Side-chain changes in a minibinder against an ArsR family regulator

The target was a bacterial ArsR family transcriptional regulator.

Target sequence: METYQTAFAALGDPTRREIFTLLVARPRAVGEIAAELPVSRPAVSQHLKVLKEARLVRVEAEGTRRRYSVDHVGVAAMRDYLDDVWGQALANFAAVVEET

Starting binder sequence: SPTLKEYPRYLLSLGPEYIREFEDVFKKEAAKEGPEMAKFFGQMSSIESILEDKLLFWDPDDEEKAAIIRELIRKARQ

The predicted pose of the binder on its target:
Amino acid sequence: METYQTAFAALGDPTRREIFTLLVARPRAVGEIAAELPVSRPAVSQHLKVLKEARLVRVEAEGTRRRYSVDHVGVAAMRDYLDDVWGQALANFAAVVEET
Amino acid sequence: SPTLKEYPRYLLSLGPEYIREFEDVFKKEAAKEGPEMAKFFGQMSSIESILEDKLLFWDPDDEEKAAIIRELIRKARQ
Repeated sequence: METYQTAFAALGDPTRREIFTLLVARPRAVGEIAAELPVSRPAVSQHLKVLKEARLVRVEAEGTRRRYSVDHVGVAAMRDYLDDVWGQALANFAAVVEET
Repeated sequence: SPTLKEYPRYLLSLGPEYIREFEDVFKKEAAKEGPEMAKFFGQMSSIESILEDKLLFWDPDDEEKAAIIRELIRKARQ
């Protein structure tokens, strides 16, 4: 499965999308994410594992705690795919608009 | 015809009704990637959701393009 396909699959879950959106805004520890969502800490950890395997988030040690942040590999793959599809769709759309 | 680098600005120039018509064209094009991507984007409810994903994966240092995408979202809701 291509990197962008894995990333889109990981974001198919609404809870994982919310977690990712929080991390886009700023890096967070598991406890900070769990405090902001109606999701248990073990469930947040499992969602983060899926996001990490999809290269959408990465983890770094911060003293004795783990801090999650966006991983630009998966983000770039998603962005490249969206730009490609948008470009192709827009070229087709522009041709239709110009014919009317 | 528009360049691929300027496609958000081109769509914005067409007006709100064309933004919504673009949704079907986008989903059809995305479906060409295969059945998994067709299923994923077929479950999206609107062009607003597609634009929000595009903004979510945005380079934070390109505020001009982000502003264009936000304006597209605003116009799609008219």

All structures and changes in binding described here were predicted by computer for each variant, not measured.

The first trial made the change Phe40Asn in helix 3 of the starting binder, which served as the baseline. Predicted binding was essentially unchanged. Both the aromatic ring and the smaller, polar amide lay against target Phe8, suggesting that this contact did not require a ring. The change was not kept.

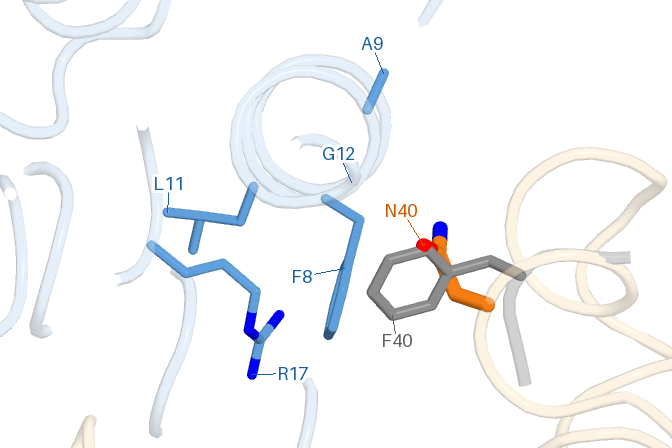
Phe40Asn near target Phe8, Leu11 and Gly12, with the old side chain gray, the new one orange and target residues blue. These views use one predicted model apiece and draw its polar contacts as dashes; the description keeps to bonds found in a majority of the models.

Leu11Tyr, in binder helix 1, underperformed in silico. The leucine had rested against target Trp86, and a longer, hydroxyl-bearing ring may have been hard to fit there. The variant could not be placed reliably on the target, so this remained a guess, and leucine stayed.

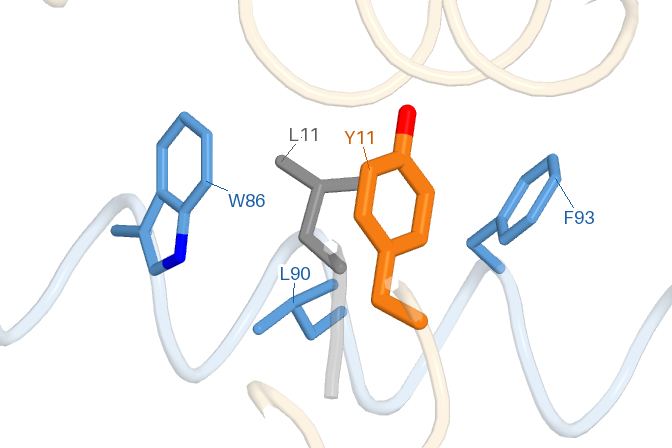
Binder Leu11Tyr with target Trp86, Leu90 and Phe93.

The next trial paired Glu21Asp with Phe22Ile in helix 2, and predicted affinity was lower. Binder Glu21 had touched target Phe93, while binder Phe22 spanned target Trp86, Ala89, Leu90 and Phe93. Shorter side chains might cover this hydrophobic patch less well, but no dependable complex emerged, and neither change was tested alone. Both were dropped.

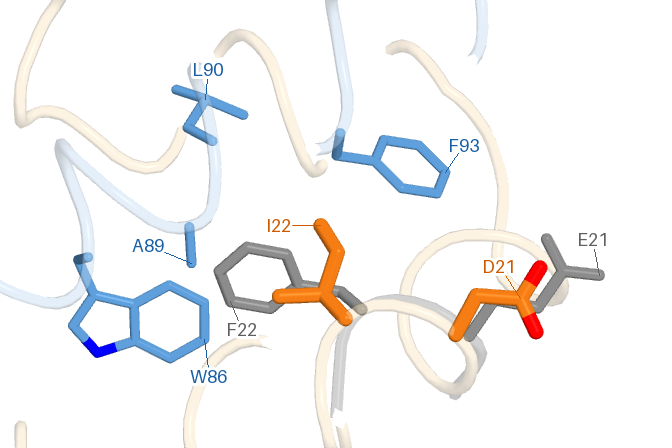
Glu21Asp and Phe22Ile with target Trp86, Ala89, Leu90 and Phe93.

Asp53Phe, in helix 4, outperformed the baseline in silico by a wide margin. The aspartate had formed a salt bridge with target Arg17, whereas the phenylalanine nestled among target Phe8, Leu11, Met78 and Leu82. Burying a ring among these nonpolar side chains probably outweighed the lost charge pair. Contacts also shifted elsewhere, with binder Tyr7 losing its hydrogen bond to target Asp83. This variant became the baseline.

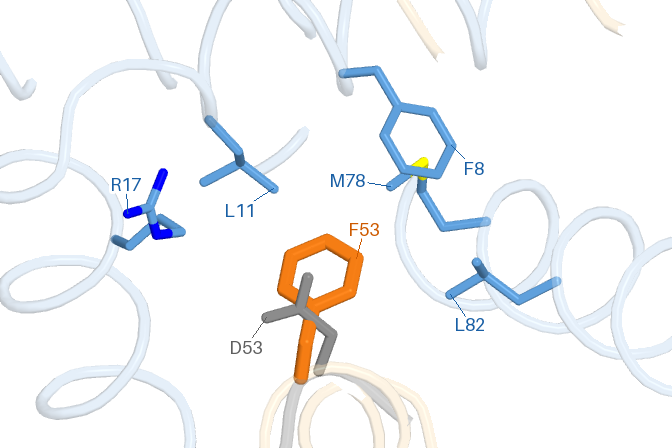
Asp53Phe with target Phe8, Leu11, Arg17, Met78 and Leu82.

With Phe26Val in helix 2, predicted binding was reduced. The phenylalanine had covered target Val85, Trp86 and Ala89, but valine reached only Trp86. Hydrophobic character was apparently not enough without the reach of the ring, and Phe26 was retained.

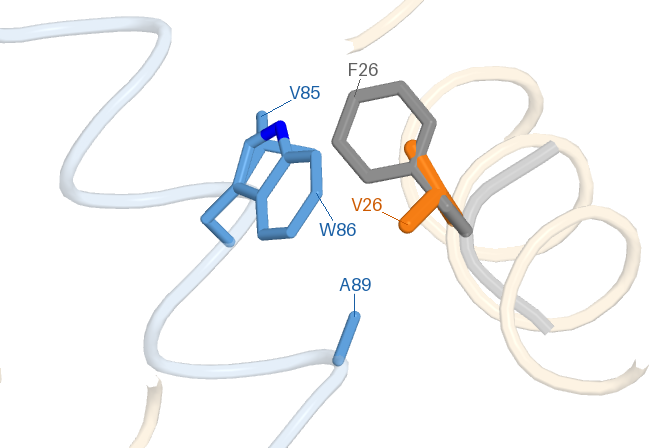
Phe26Val with target Val85, Trp86 and Ala89.

At the neighboring binder position, Val25Leu lowered predicted affinity. Valine had contacted target Ala89 and Phe93; leucine held only Phe93, and several contacts elsewhere disappeared. The longer side chain may have disturbed how the helices sat together, so that added bulk brought less packing. The change was discarded.

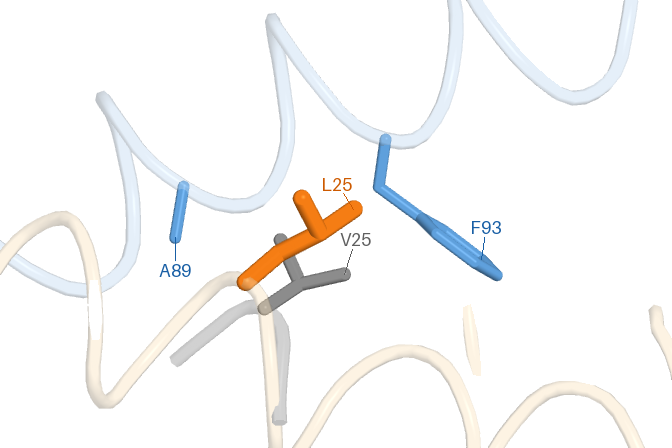
Val25Leu with target Ala89 and Phe93.

Leu4Ile, in helix 1, left predicted binding about the same. Leucine had lain against target Gly87, which isoleucine only grazed. Loosening this small contact seemed to matter little, and the baseline stood.

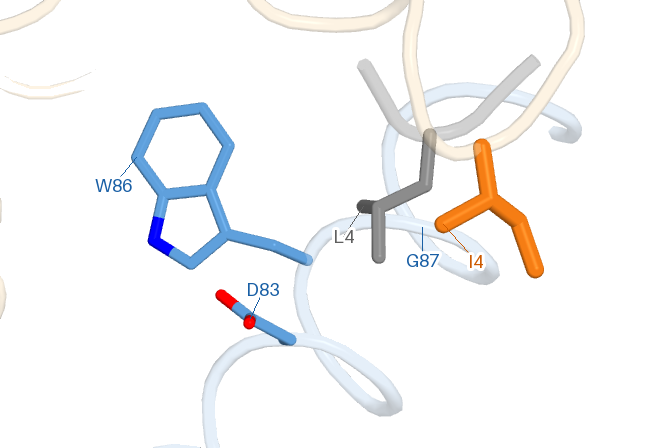
Leu4Ile with target Asp83, Trp86 and Gly87.

Phe40Pro, in helix 3, greatly underperformed in silico and was set aside. Proline preserved the contacts with target Phe8 and Gly12, and nearby binder residues even gained some, so the contacts did not explain the result. Proline lacks the backbone hydrogen that a helix uses for hydrogen bonding, making strain in the binder a plausible cause at a position that had tolerated asparagine.

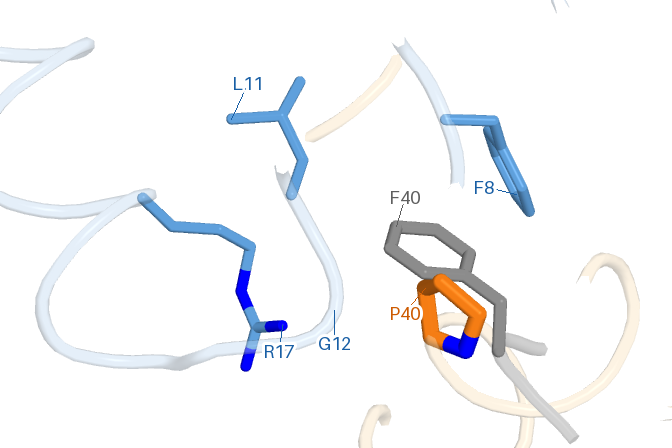
Phe40Pro with target Phe8, Leu11, Gly12 and Arg17.

Val25Leu in helix 2 was then combined with Phe57Tyr in helix 4. Predicted binding was sharply reduced, and the variant had no trustworthy placement. Binder Phe57 had sat among target Leu11, Phe20, Val75, Met78, Arg79 and Leu82. Because Val25Leu alone had cost less, the tyrosine probably added to the loss, perhaps by bringing a hydroxyl into a largely nonpolar pocket. Neither change was kept.

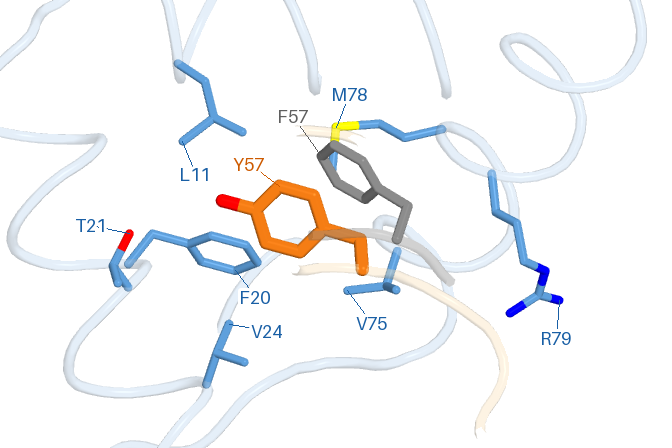
Phe57Tyr with target Leu11, Phe20, Val75, Met78 and Arg79.

Phe57Trp, tried by itself, gave lower predicted affinity. Tryptophan touched the same target residues and also reached target Leu56, but the backbone hydrogen bond with target Arg79 was lost. The pocket appeared to suit a plain phenyl ring better than a larger or more polar one, and Phe57 remained.

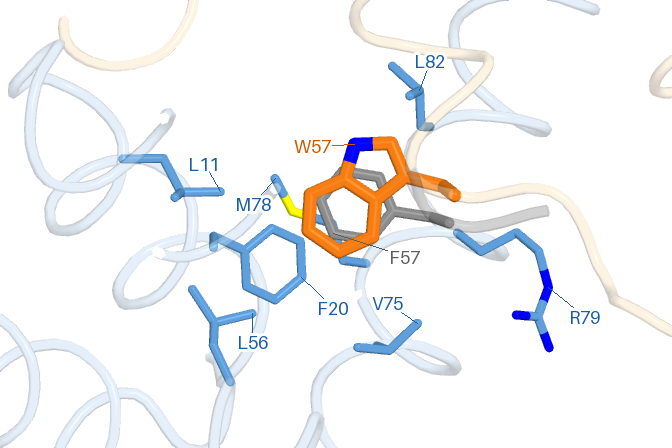
Phe57Trp with target Leu11, Phe20, Leu56, Val75, Met78, Arg79 and Leu82.

The helix 3 change Phe41Ser underperformed in silico. Phenylalanine had leaned on target Phe8 and Leu82, while the small, polar serine made no consistent contact with the target. Losing this hydrophobic cover was the likely cost, and the change was not adopted.

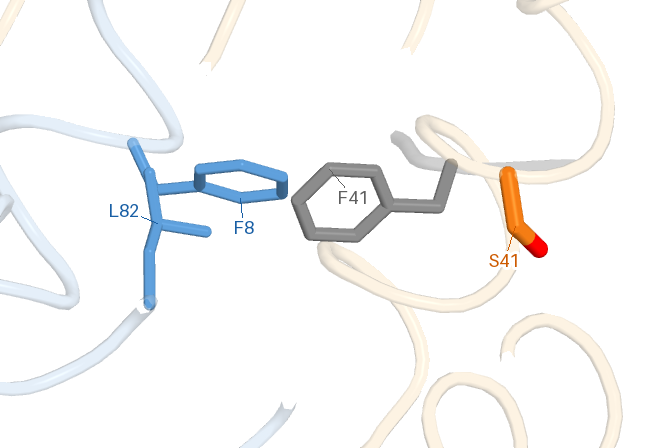
Phe41Ser with target Phe8 and Leu82.

With Trp58Val, in the loop after helix 4, predicted binding was improved. Both side chains merely brushed target Arg79, and binder Asp59 lost its contact with that residue, so the contacts offered no clear reason for the gain. Trp58Val joined Asp53Phe in the baseline.

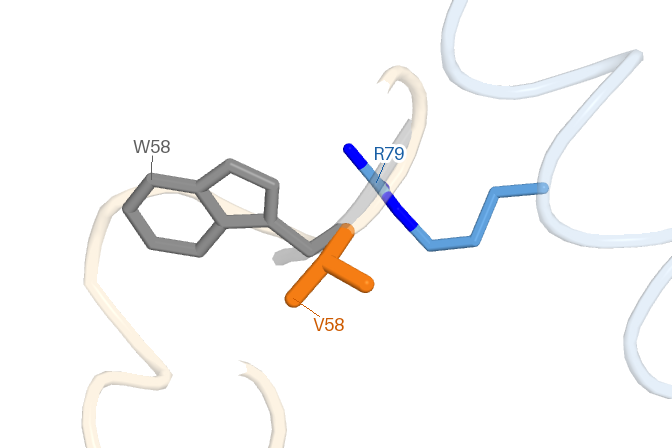
Trp58Val with target Arg79.

Tyr7Leu, in helix 1, made no appreciable difference to predicted affinity. Tyrosine had met target Gly87 and Leu90, and leucine met target Leu90 and Ala91. One nonpolar contact seemed to substitute for another, despite some losses elsewhere in the interface. The baseline kept Tyr7.

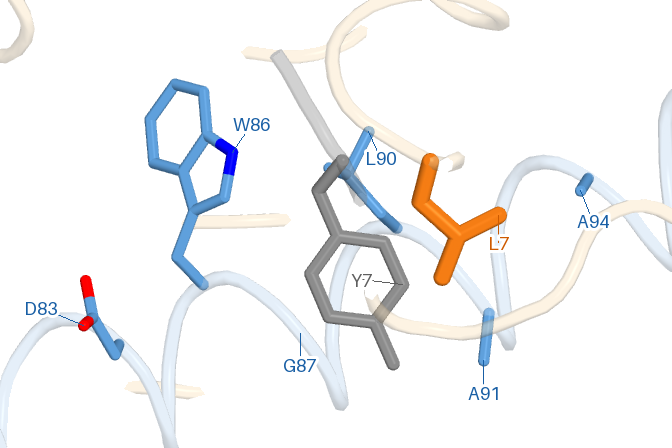
Tyr7Leu with target Gly87, Leu90 and Ala91.

Phe22Trp in helix 2 and Ile47Val in helix 4 were tried together, and predicted affinity was much lower. Tryptophan retained target Trp86, Leu90 and Phe93 but lost Ala89, while valine gave up the isoleucine's faint contact with Trp86. Crowding by the larger ring was one possibility and poorer packing around valine another; the trial could not separate them. Both changes were dropped.

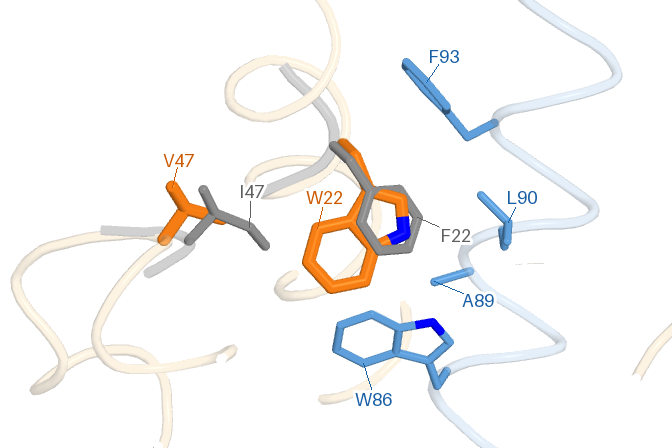
Phe22Trp and Ile47Val with target Trp86, Ala89, Leu90 and Phe93.

A variant carrying Pro8Leu in helix 1 and Tyr18Lys in helix 2 outperformed the baseline in silico. Proline had scarcely reached target Trp86, whereas leucine settled against both Trp86 and Leu90. Lysine maintained the tyrosine's contact with target Phe93 but not with Val97, and binder Glu33 gained a hydrogen bond to target Tyr81. Added packing and a more regular helix 1 could explain the gain, although neither change could be credited alone. Both were carried forward.

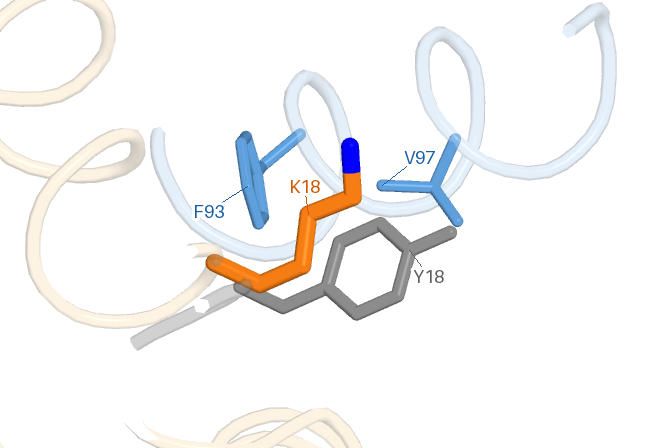
Tyr18Lys with target Phe93 and Val97.

Tyr10Leu in helix 1, together with Phe40Ile in helix 3, left predicted binding effectively unchanged. Leucine lost the tyrosine's hydrogen bond to target Glu98 and only skimmed Ala94. Isoleucine held target Phe8 and Leu11 but not Gly12. New contacts, including a hydrogen bond from binder Gln43 to target Arg17, may have offset these losses. The baseline stayed as it was.

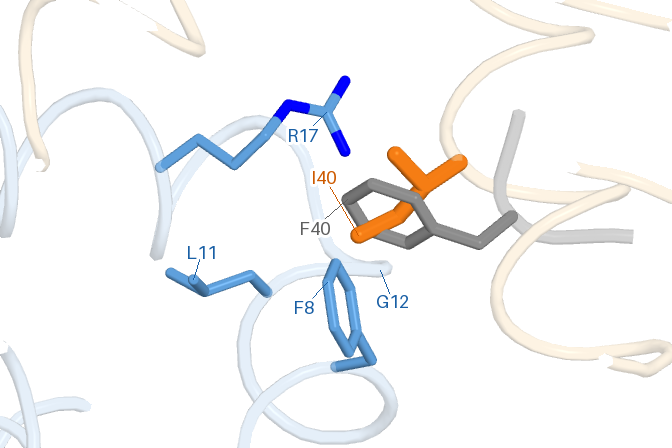
Phe40Ile with target Phe8, Leu11, Gly12 and Arg17.

The best design overall carried Pro8Leu, Tyr18Lys, Asp53Phe and Trp58Val. It far outperformed the starting binder in silico, and its interface was predicted with confidence.

Final binder sequence: SPTLKEYLRYLLSLGPEKIREFEDVFKKEAAKEGPEMAKFFGQMSSIESILEFKLLFVDPDDEEKAAIIRELIRKARQ

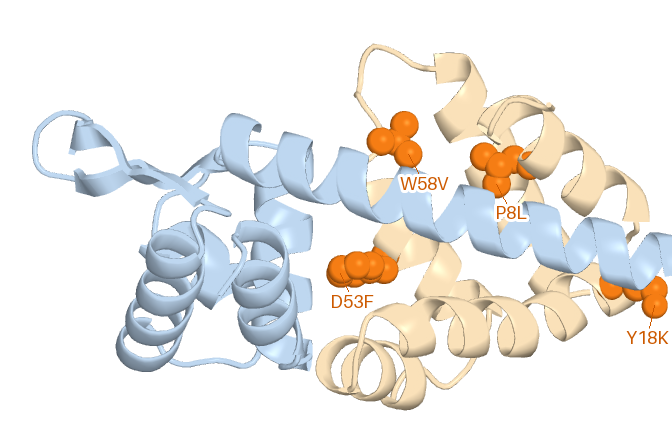
The final complex, with the target pale blue, the binder pale orange and side chains that differ from the start as orange spheres.

The predictions favor a binder that covers two hydrophobic regions of this target with side chains of well-matched size. In the region around target Phe8, Leu11, Phe20, Met78 and Leu82, they favor phenylalanine at binder positions 41, 53 and 57, even at the price of a salt bridge at position 53. Along the target helix bearing Trp86, Ala89, Leu90 and Phe93, they favor binder Leu11, a compact Val25 and an aromatic Phe26. Binder Phe22 and the Leu8 and Lys18 pair also belong to the preferred design, though the evidence came only from combined changes. Around this core, the modelled polar links include binder Glu29 to target Asn92 and binder Lys54 to target Asp83.

Binder positions 4, 7, 10 and 40 appear more tolerant, and valine is preferred to tryptophan at loop position 58. The predictions argue against proline at binder position 40, against the small replacements tried at 26 and 41, and against extra bulk at 11, 25 and 57.